# A nanobody against the N-acetyltransferase YhdJ

The starting design is a nanobody (VHH) that sits on a helix of YhdJ, an N-acetyltransferase from Bacillota, and reaches across to the target's N-terminal strand. All structures and outcomes here are computed, and none has been checked by experiment.

Target sequence: MKIKELITEKEWRSAYKVMHQLRTHLDETSYLDLVKEAVEIDRYHLVALYEGSKIVAVVGFKAMTTLYYGRFVWVCDLVTAEESRSKGYGEQLLTFVHQWAEDHHFSSVALSSGLQRQDAHRFYEDKMAYSKVSYVFKKAL

Starting nanobody: QVQLVESGGGLVQAEGSLRLSCLVSGDVSSAAVLGWYRQAPGKQREFVARIWNFVPPKYADSVRGRFTISKDNSKKTLYLQMGSLQPEDTAVYYCRLHSGRSYWGQGTQVTVSS

Backbone model:
Amino acid sequence: MKIKELITEKEWRSAYKVMHQLRTHLDETSYLDLVKEAVEIDRYHLVALYEGSKIVAVVGFKAMTTLYYGRFVWVCDLVTAEESRSKGYGEQLLTFVHQWAEDHHFSSVALSSGLQRQDAHRFYEDKMAYSKVSYVFKKAL
Amino acid sequence: QVQLVESGGGLVQAEGSLRLSCLVSGDVSSAAVLGWYRQAPGKQREFVARIWNFVPPKYADSVRGRFTISKDNSKKTLYLQMGSLQPEDTAVYYCRLHSGRSYWGQGTQVTVSS
């Protein structure tokens, strides 16, 4: 098992199949364009968990600053390959993000999860010690 | 419940060596990160070294090349081999384990005399 940050377009492309499980609306070209933009402009990091040469989980996170939370890390994407679920890979990658945040002197990590994802909510609260603190309101324009 | 017990601290001469141990008990996640921190009198606790199954060990710059972190999974024990010790290494050394929750030992005193 190995954890590696993906920093080249070839590496980003190798993670597409796993990321697409969660981000089903993105084709490969759109995915690569958004990852490149996020990395270049928005302090985004894409990190993969490998079993041998195979990516079994991915996490995307970014450093953020807001007046409400100060300097913190936002977890944007956390996906375990369907055939590899229930092996603790989500915990491993999220632990990596927590450690990354500590190393870079951020004081907290935050995320949102879709209202329907009850298993994910239990994972964050019971396993990973997150607290629910707010709602996300979205308006299409 | 996870418990951590450090041992192996003591008084040692400058340029000497010491090996710290941390016995880990309880139900430990395979995702857990194990590490050593230290706190000198009047200073904040600082990172020393950590080990994790999925990435190479990491060391604070002040100890790189002198200290080595390792673990023995069969004995559930984390180690810190400290070499070329200097008076500035004097501190209470703490073992830490975390993945979601964070667990700390009570610490072991290391004193380096000149």

Residues are numbered sequentially along each chain, not by an antibody scheme. In the binder's CDR1, S29 hydrogen-bonds to target E91, and A31 rests against target E91 and Q92. In CDR2, W52 and F54 cover a largely hydrophobic patch around target I3, while R50 and K58 form salt bridges with target D103. In CDR3, R96, H98 and S99 make polar contacts along the helix.

Each mutant is built on the best design so far, called the template, and compared with it. Mutations always refer to the binder.

## W52M/F54Y

W52 lies on target I3, T95 and F96. F54 covers target M1, K2, I3, L49 and Q92, and forms a backbone hydrogen bond with I3. Predicted affinity rises sharply, and this mutant becomes the template.

Y54 keeps the phenylalanine's contacts, while M52 retains only target F96. Binder V55 now packs on target I3 and F96, and binder N53 bonds to target Q92, although S99 loses its bond to target E91. A slimmer, flexible residue at 52 may let the loop settle closer.

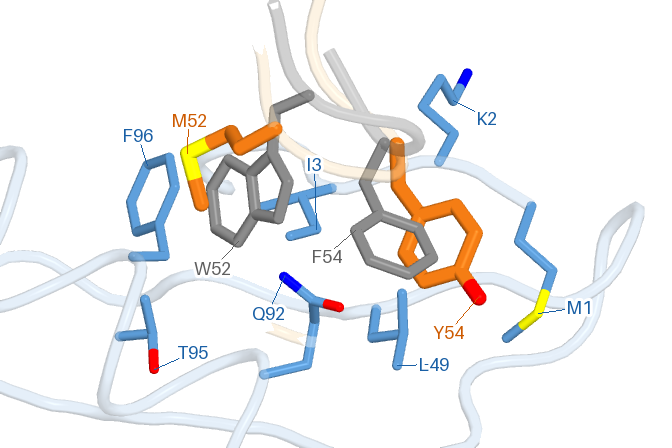
W52M and F54Y beside target I3, L49, Q92 and F96, with old side chains gray, new ones orange and target residues blue. The close-ups each come from a single predicted structure, whose polar contacts are dashed; a bond that most other predictions lack is treated as absent in the text.

## S30K/G100F

S30 only grazes target Q92, and G100 brushes target K127, M128 and A129. The pair is predicted to impair binding and is dropped.

F100 packs on target M128 and A129, and K30 stays marginal. Binder N53 and H98 lose their hydrogen bonds to target Q92 and Q99, so packing at the rim may come at the center's expense.

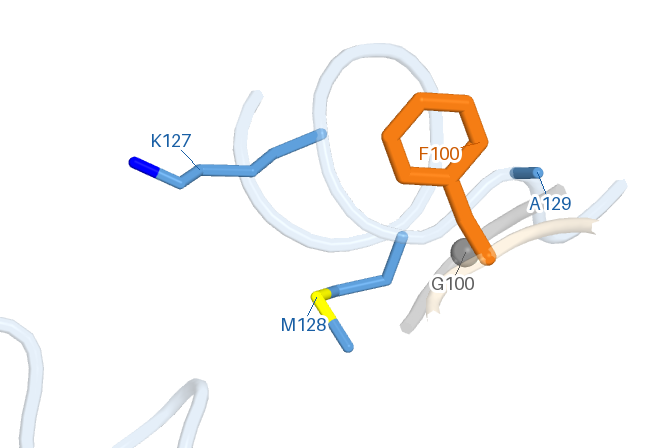
G100F beside target K127, M128 and A129.

## A31I/K58Y

A31 sits against target E91 and Q92, and K58 pairs with target D103. This mutant is much less likely to bind, by the model.

I31 additionally reaches target G88, but Y58 finds no lasting partner. The lost charge pair is a plausible cause, as is a branched side chain crowding the helix.

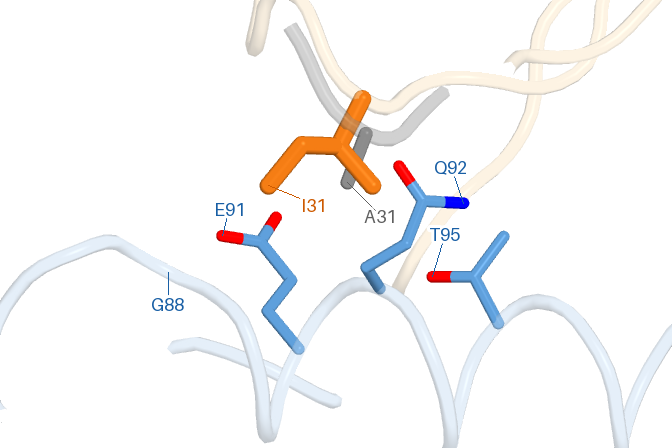
A31I beside target G88, E91, Q92 and T95.

## A31N/N53F/H98Y

A31 touches target E91 and Q92, N53 bonds to target Q92, and binder H98 bonds to target Q99. Together the mutations are predicted to improve binding, and all three enter the template.

N31 hydrogen-bonds to target E91 and Q92. F53 packs on target I3, Q92 and T95, and Y98 lies on target T95 and H98, bonding to that histidine. Binder Y54 gains a bond to target Q92 but loses its backbone bond to I3, and S29 releases target E91. The new rings probably bury more of the helix, though credit cannot be divided.

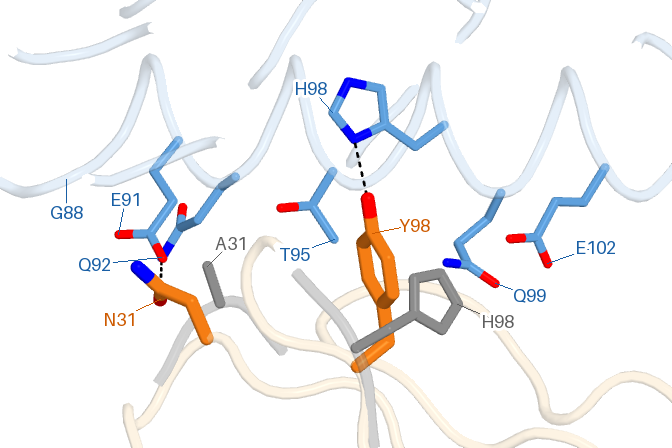
A31N and H98Y beside target E91, Q92, T95, H98 and Q99.

## R50K/F53Y

R50 packs on target Q99 and pairs with D103, while F53 covers target I3, Q92 and T95. Predicted affinity is essentially unchanged, so the template stays.

K50 keeps the salt bridge and bonds to target Q99. Y53 exchanges its contact with target T95 for a hydrogen bond to the Q92 backbone. Both mutations may be tolerated, or their effects may cancel.

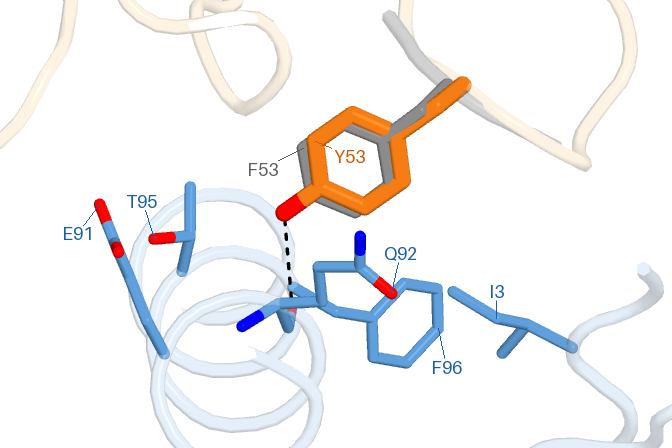
F53Y beside target I3, Q92, T95 and F96.

## M52Y/Y54F

In this template, M52 touches target F96 and Q99, and Y54 bonds to target Q92 from its place on the N-terminal patch. The mutant is predicted to bind more weakly.

F54 preserves the packing but not the bond, and Y52 loses target F96. New polar contacts from binder S29, R50 and K58 apparently do not compensate.

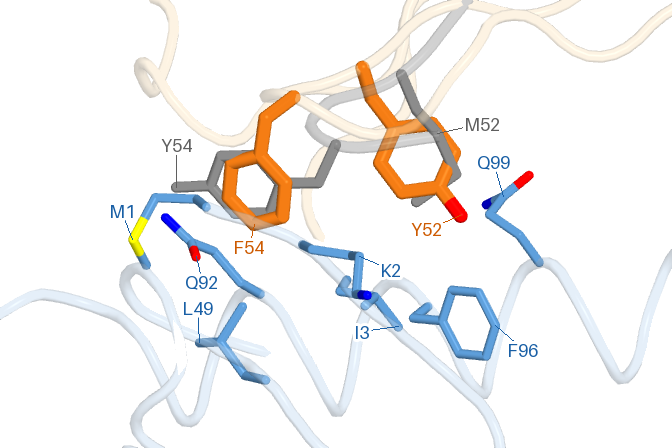
M52Y and Y54F beside target I3, L49, Q92, F96 and Q99.

## F53L/Y98N

F53 spans target I3, Q92 and T95, and Y98 covers target T95 and H98. Predicted affinity falls steeply.

L53 reaches only target Q92, and N98 bonds to target E102 instead. Binder N31 and Y54 both lose their bonds to target Q92. The smaller side chains probably leave the helix poorly covered.

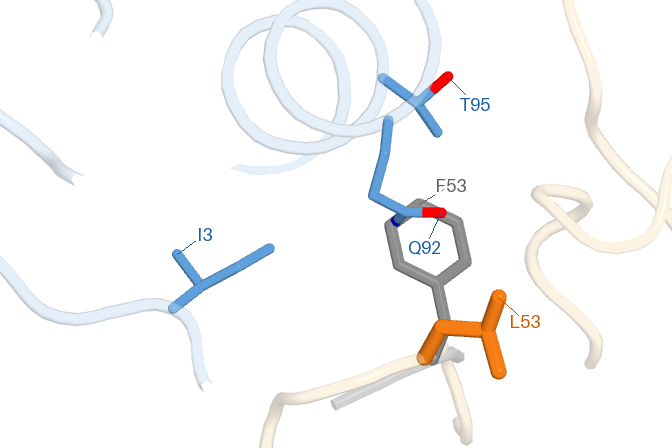
F53L beside target I3, Q92 and T95.

## S29H/Y54K

S29 just reaches target E91, whereas Y54 packs broadly around target I3 and L49. These mutations are predicted to impair binding severely.

The nanobody moves to a different pose, in which H29 has no stable contact and K54 merely skims target L141. A charged, flexible lysine is probably a poor substitute for a ring on this patch.

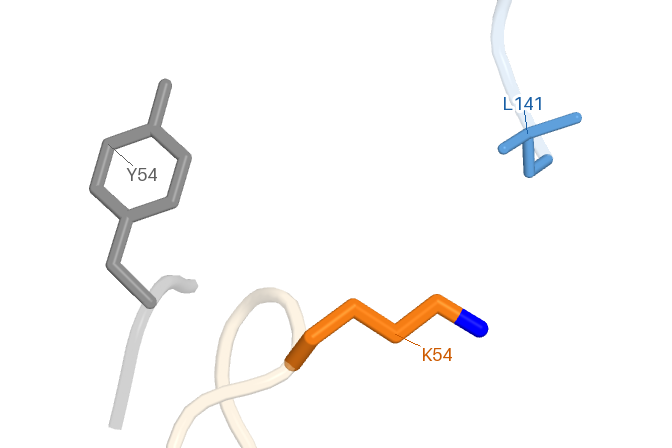
Y54K near target L141, with the old binder laid onto the new pose.

## Y54A/Y98F

Y54 covers the target's N-terminal patch, and Y98 packs on and bonds to target H98. By the model, binding becomes far less likely.

No reliable pose emerges, so contacts cannot explain the result. Chemically, alanine removes a whole ring, and phenylalanine removes a hydrogen-bonding hydroxyl.

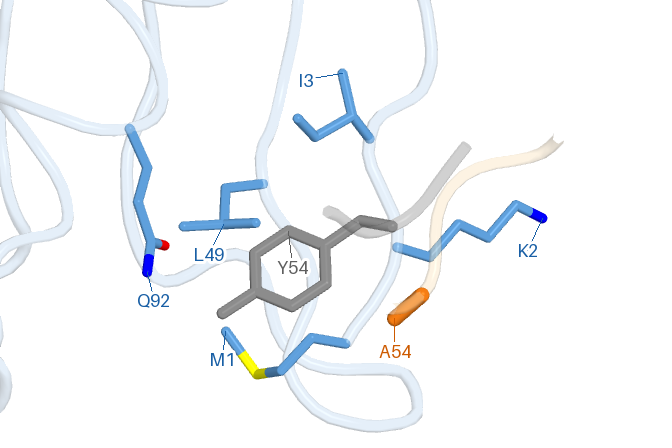
Y54A beside target M1, K2, I3, L49 and Q92, with the mutant laid onto the template's pose.

## F53M/Y98S

F53 and Y98 both touch target T95, with F53 extending to target I3 and Q92 and Y98 to target H98. The mutant is predicted to bind much more weakly.

M53 makes only glancing contact with target I3 and Q92, and S98 holds nothing steadily. As with F53L/Y98N, the loss of broad, flat side chains is the likely cause.

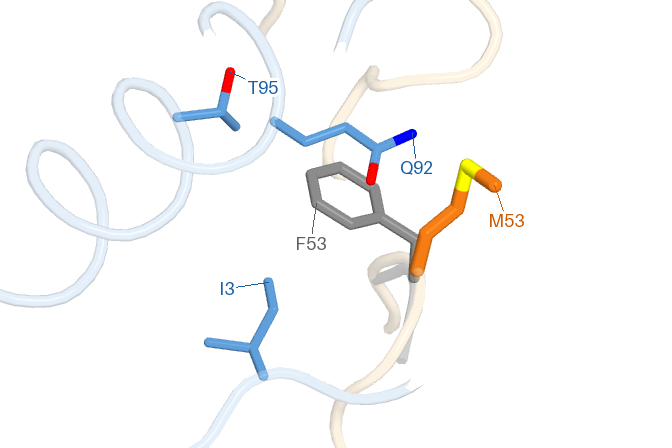
F53M beside target I3, Q92 and T95.

## N31F/A32N/M52Y

N31 bonds to target E91 and Q92, A32 has no regular contact, and M52 rests on target F96 and Q99. Predicted affinity drops a long way.

The model cannot place this mutant with confidence. Rings at 31 and 52 may crowd the helix, but that remains conjecture.

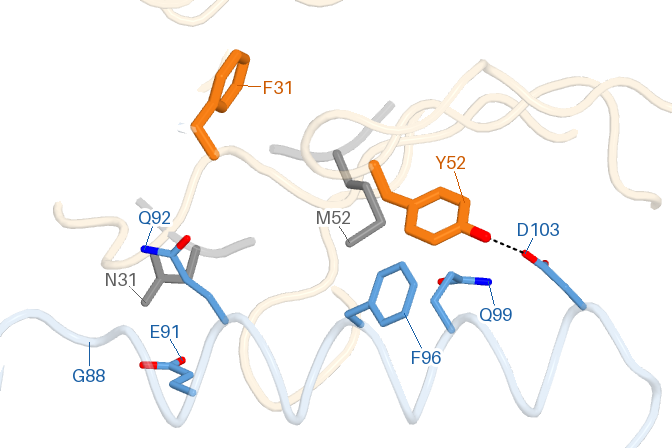
N31F and M52Y beside target E91, Q92, F96 and Q99.

## M52W/K58S

M52 packs on target F96 and Q99, and K58 lies against target D103. The result is a large fall in predicted affinity.

W52 touches the same residues as methionine, while S58 loses target D103 and binder V33 loses its contact with target Q99. The tryptophan's bulk, the missing positive charge or both could be responsible.

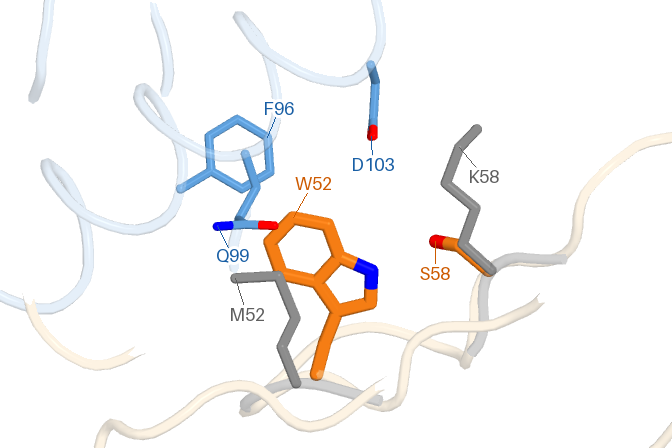
M52W and K58S beside target F96, Q99 and D103.

## R96Y/S99N

R96 forms a salt bridge with target E102, and S99 lightly touches target E91. The model rates this mutant far less likely to bind.

Its pose is too uncertain to yield contacts. Tyrosine cannot supply arginine's charge, which makes position 96 the stronger suspect.

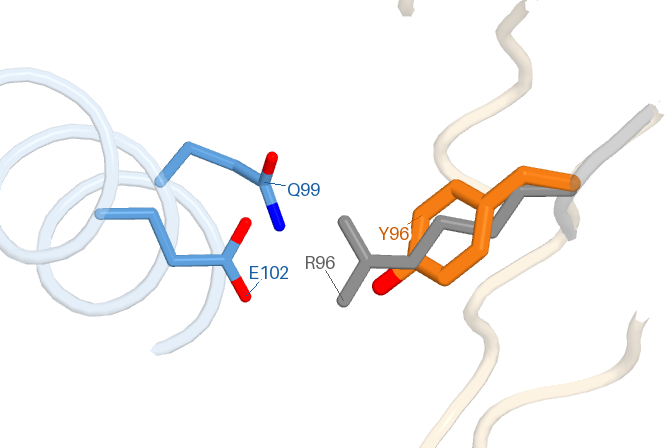
R96Y beside target Q99 and E102, with the mutant laid onto the template's pose.

## N31Y/R96Y

N31 bonds to target E91 and Q92, and R96 pairs with target E102. The combination is predicted to impair binding greatly.

Y31 still packs on target E91 and Q92 but bonds only to Q92. Y96 hardly reaches target Q99 and E102. Binder S29, Y54 and V55 regain earlier contacts, which seem unable to replace the salt bridge.

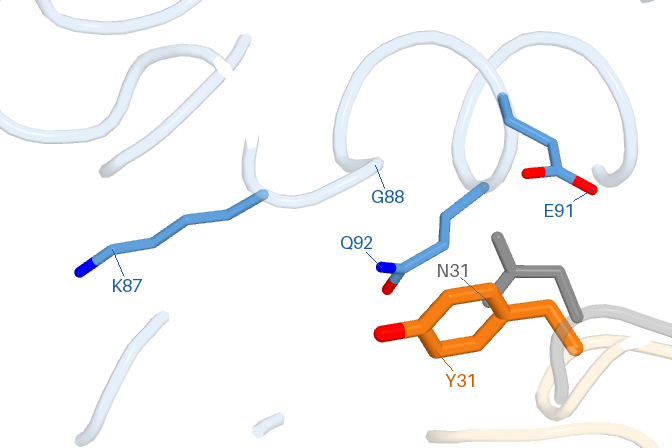
N31Y beside target K87, G88, E91 and Q92.

## N31K/S99T

N31 engages target E91 and Q92, while S99 sits at the fringe of E91. Predicted affinity falls.

K31 packs only on target Q92, and T99 has no steady partner. The lysine forms no salt bridge with nearby target E91, suggesting that its length suits this spot poorly.

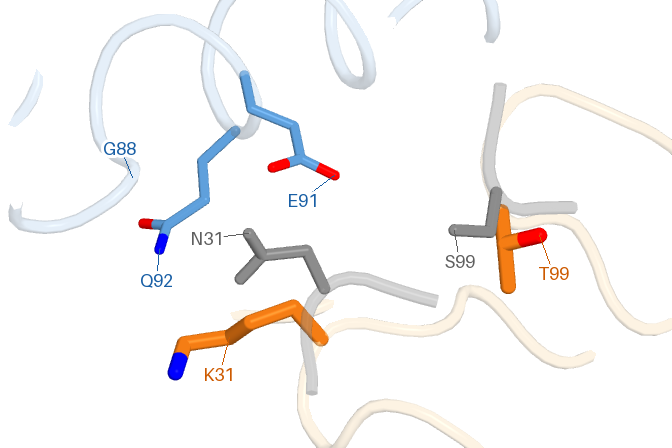
N31K and S99T beside target G88, E91 and Q92.

## K58T/Y98T

K58 touches target D103, and Y98 lies on target T95 and H98. Weaker binding is predicted for this mutant.

Neither threonine keeps hold of the target, although binder R50 gains a bond to target Q99. Both side chains are probably too short to reach the old partners.

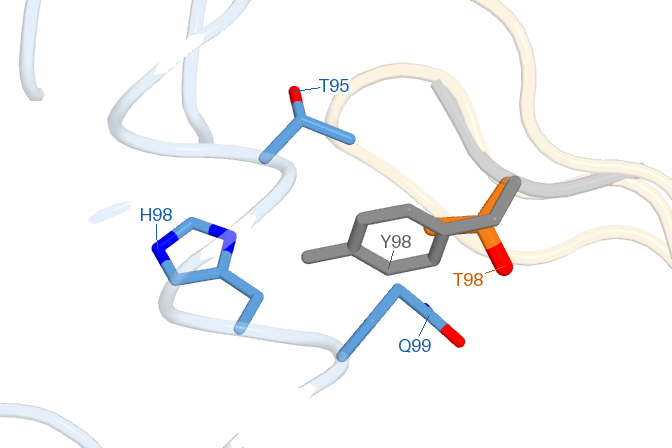
Y98T beside target T95, H98 and Q99.

## F53L/R96Q/G100W

F53 packs on target I3, Q92 and T95, R96 pairs with target E102, and G100 skirts target K127, M128 and A129. Predicted affinity falls sharply.

No dependable pose is found. The mutant loses a ring and a charge while adding bulk at the rim, and any of these could contribute.

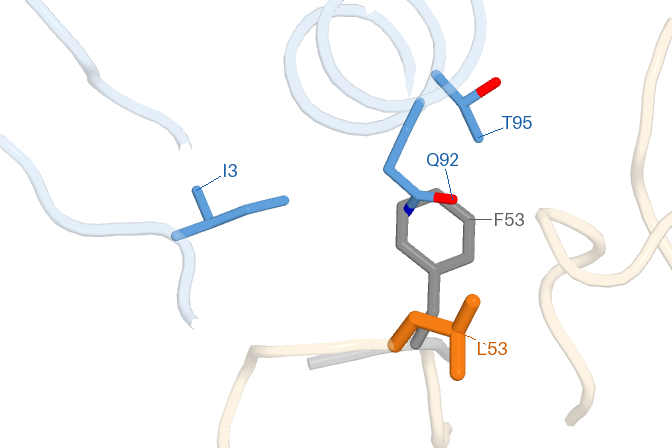
F53L beside target I3, Q92 and T95.

## N31A/R50K

N31 bonds to target E91 and Q92, and R50 packs on target Q99 while pairing with D103. This mutant is predicted to bind more tightly and becomes the template.

A31 keeps the packing on target E91 and Q92, and binder S29 recovers its bond to E91. K50 retains the salt bridge and bonds to target Q99. The asparagine's hydrogen bonds therefore appear dispensable. R50K brought no gain alongside F53Y, but neither pairing isolates its effect.

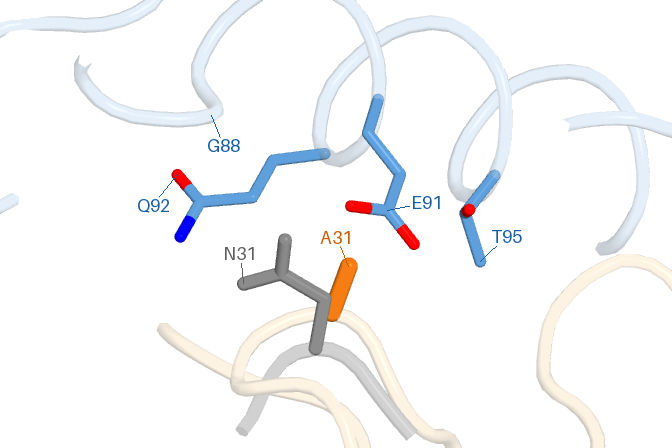
N31A beside target G88, E91, Q92 and T95.

## The final design

The N31A/R50K mutant is the best design overall. It is predicted to bind far more tightly than the start, with a confidently modelled interface. Position 31 is alanine again, leaving R50K, W52M, N53F, F54Y and H98Y as the net mutations.

Final nanobody: QVQLVESGGGLVQAEGSLRLSCLVSGDVSSAAVLGWYRQAPGKQREFVAKIMFYVPPKYADSVRGRFTISKDNSKKTLYLQMGSLQPEDTAVYYCRLYSGRSYWGQGTQVTVSS

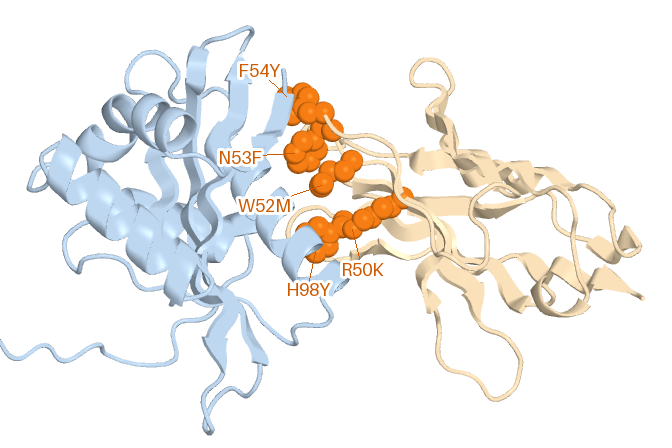
The final complex, with the target pale blue, the binder pale orange and side chains that differ from the start as orange spheres.

## What the target wants

Because every mutant combines mutations, these preferences are inferred from patterns. The predictions favor aromatic side chains at three binder positions: tyrosine at 54 on the patch formed by target M1, K2, I3, L49 and Q92, phenylalanine or perhaps tyrosine at 53 over target I3 and Q92, and tyrosine at 98 against target T95 and H98. At 52 they favor flexible methionine on target F96 and Q99.

They also favor positive charge facing the acidic end of the helix, with R96 at target E102 and lysines at 50 and 58 near target D103. Beside target E91 and Q92, compact residues do best: serine at 29 and alanine at 31, where asparagine is also tolerated.

The changes to avoid, by the model, are removing the rings at 53, 54 or 98, neutralizing 58 or 96, and adding bulk at 31, 52 or 100.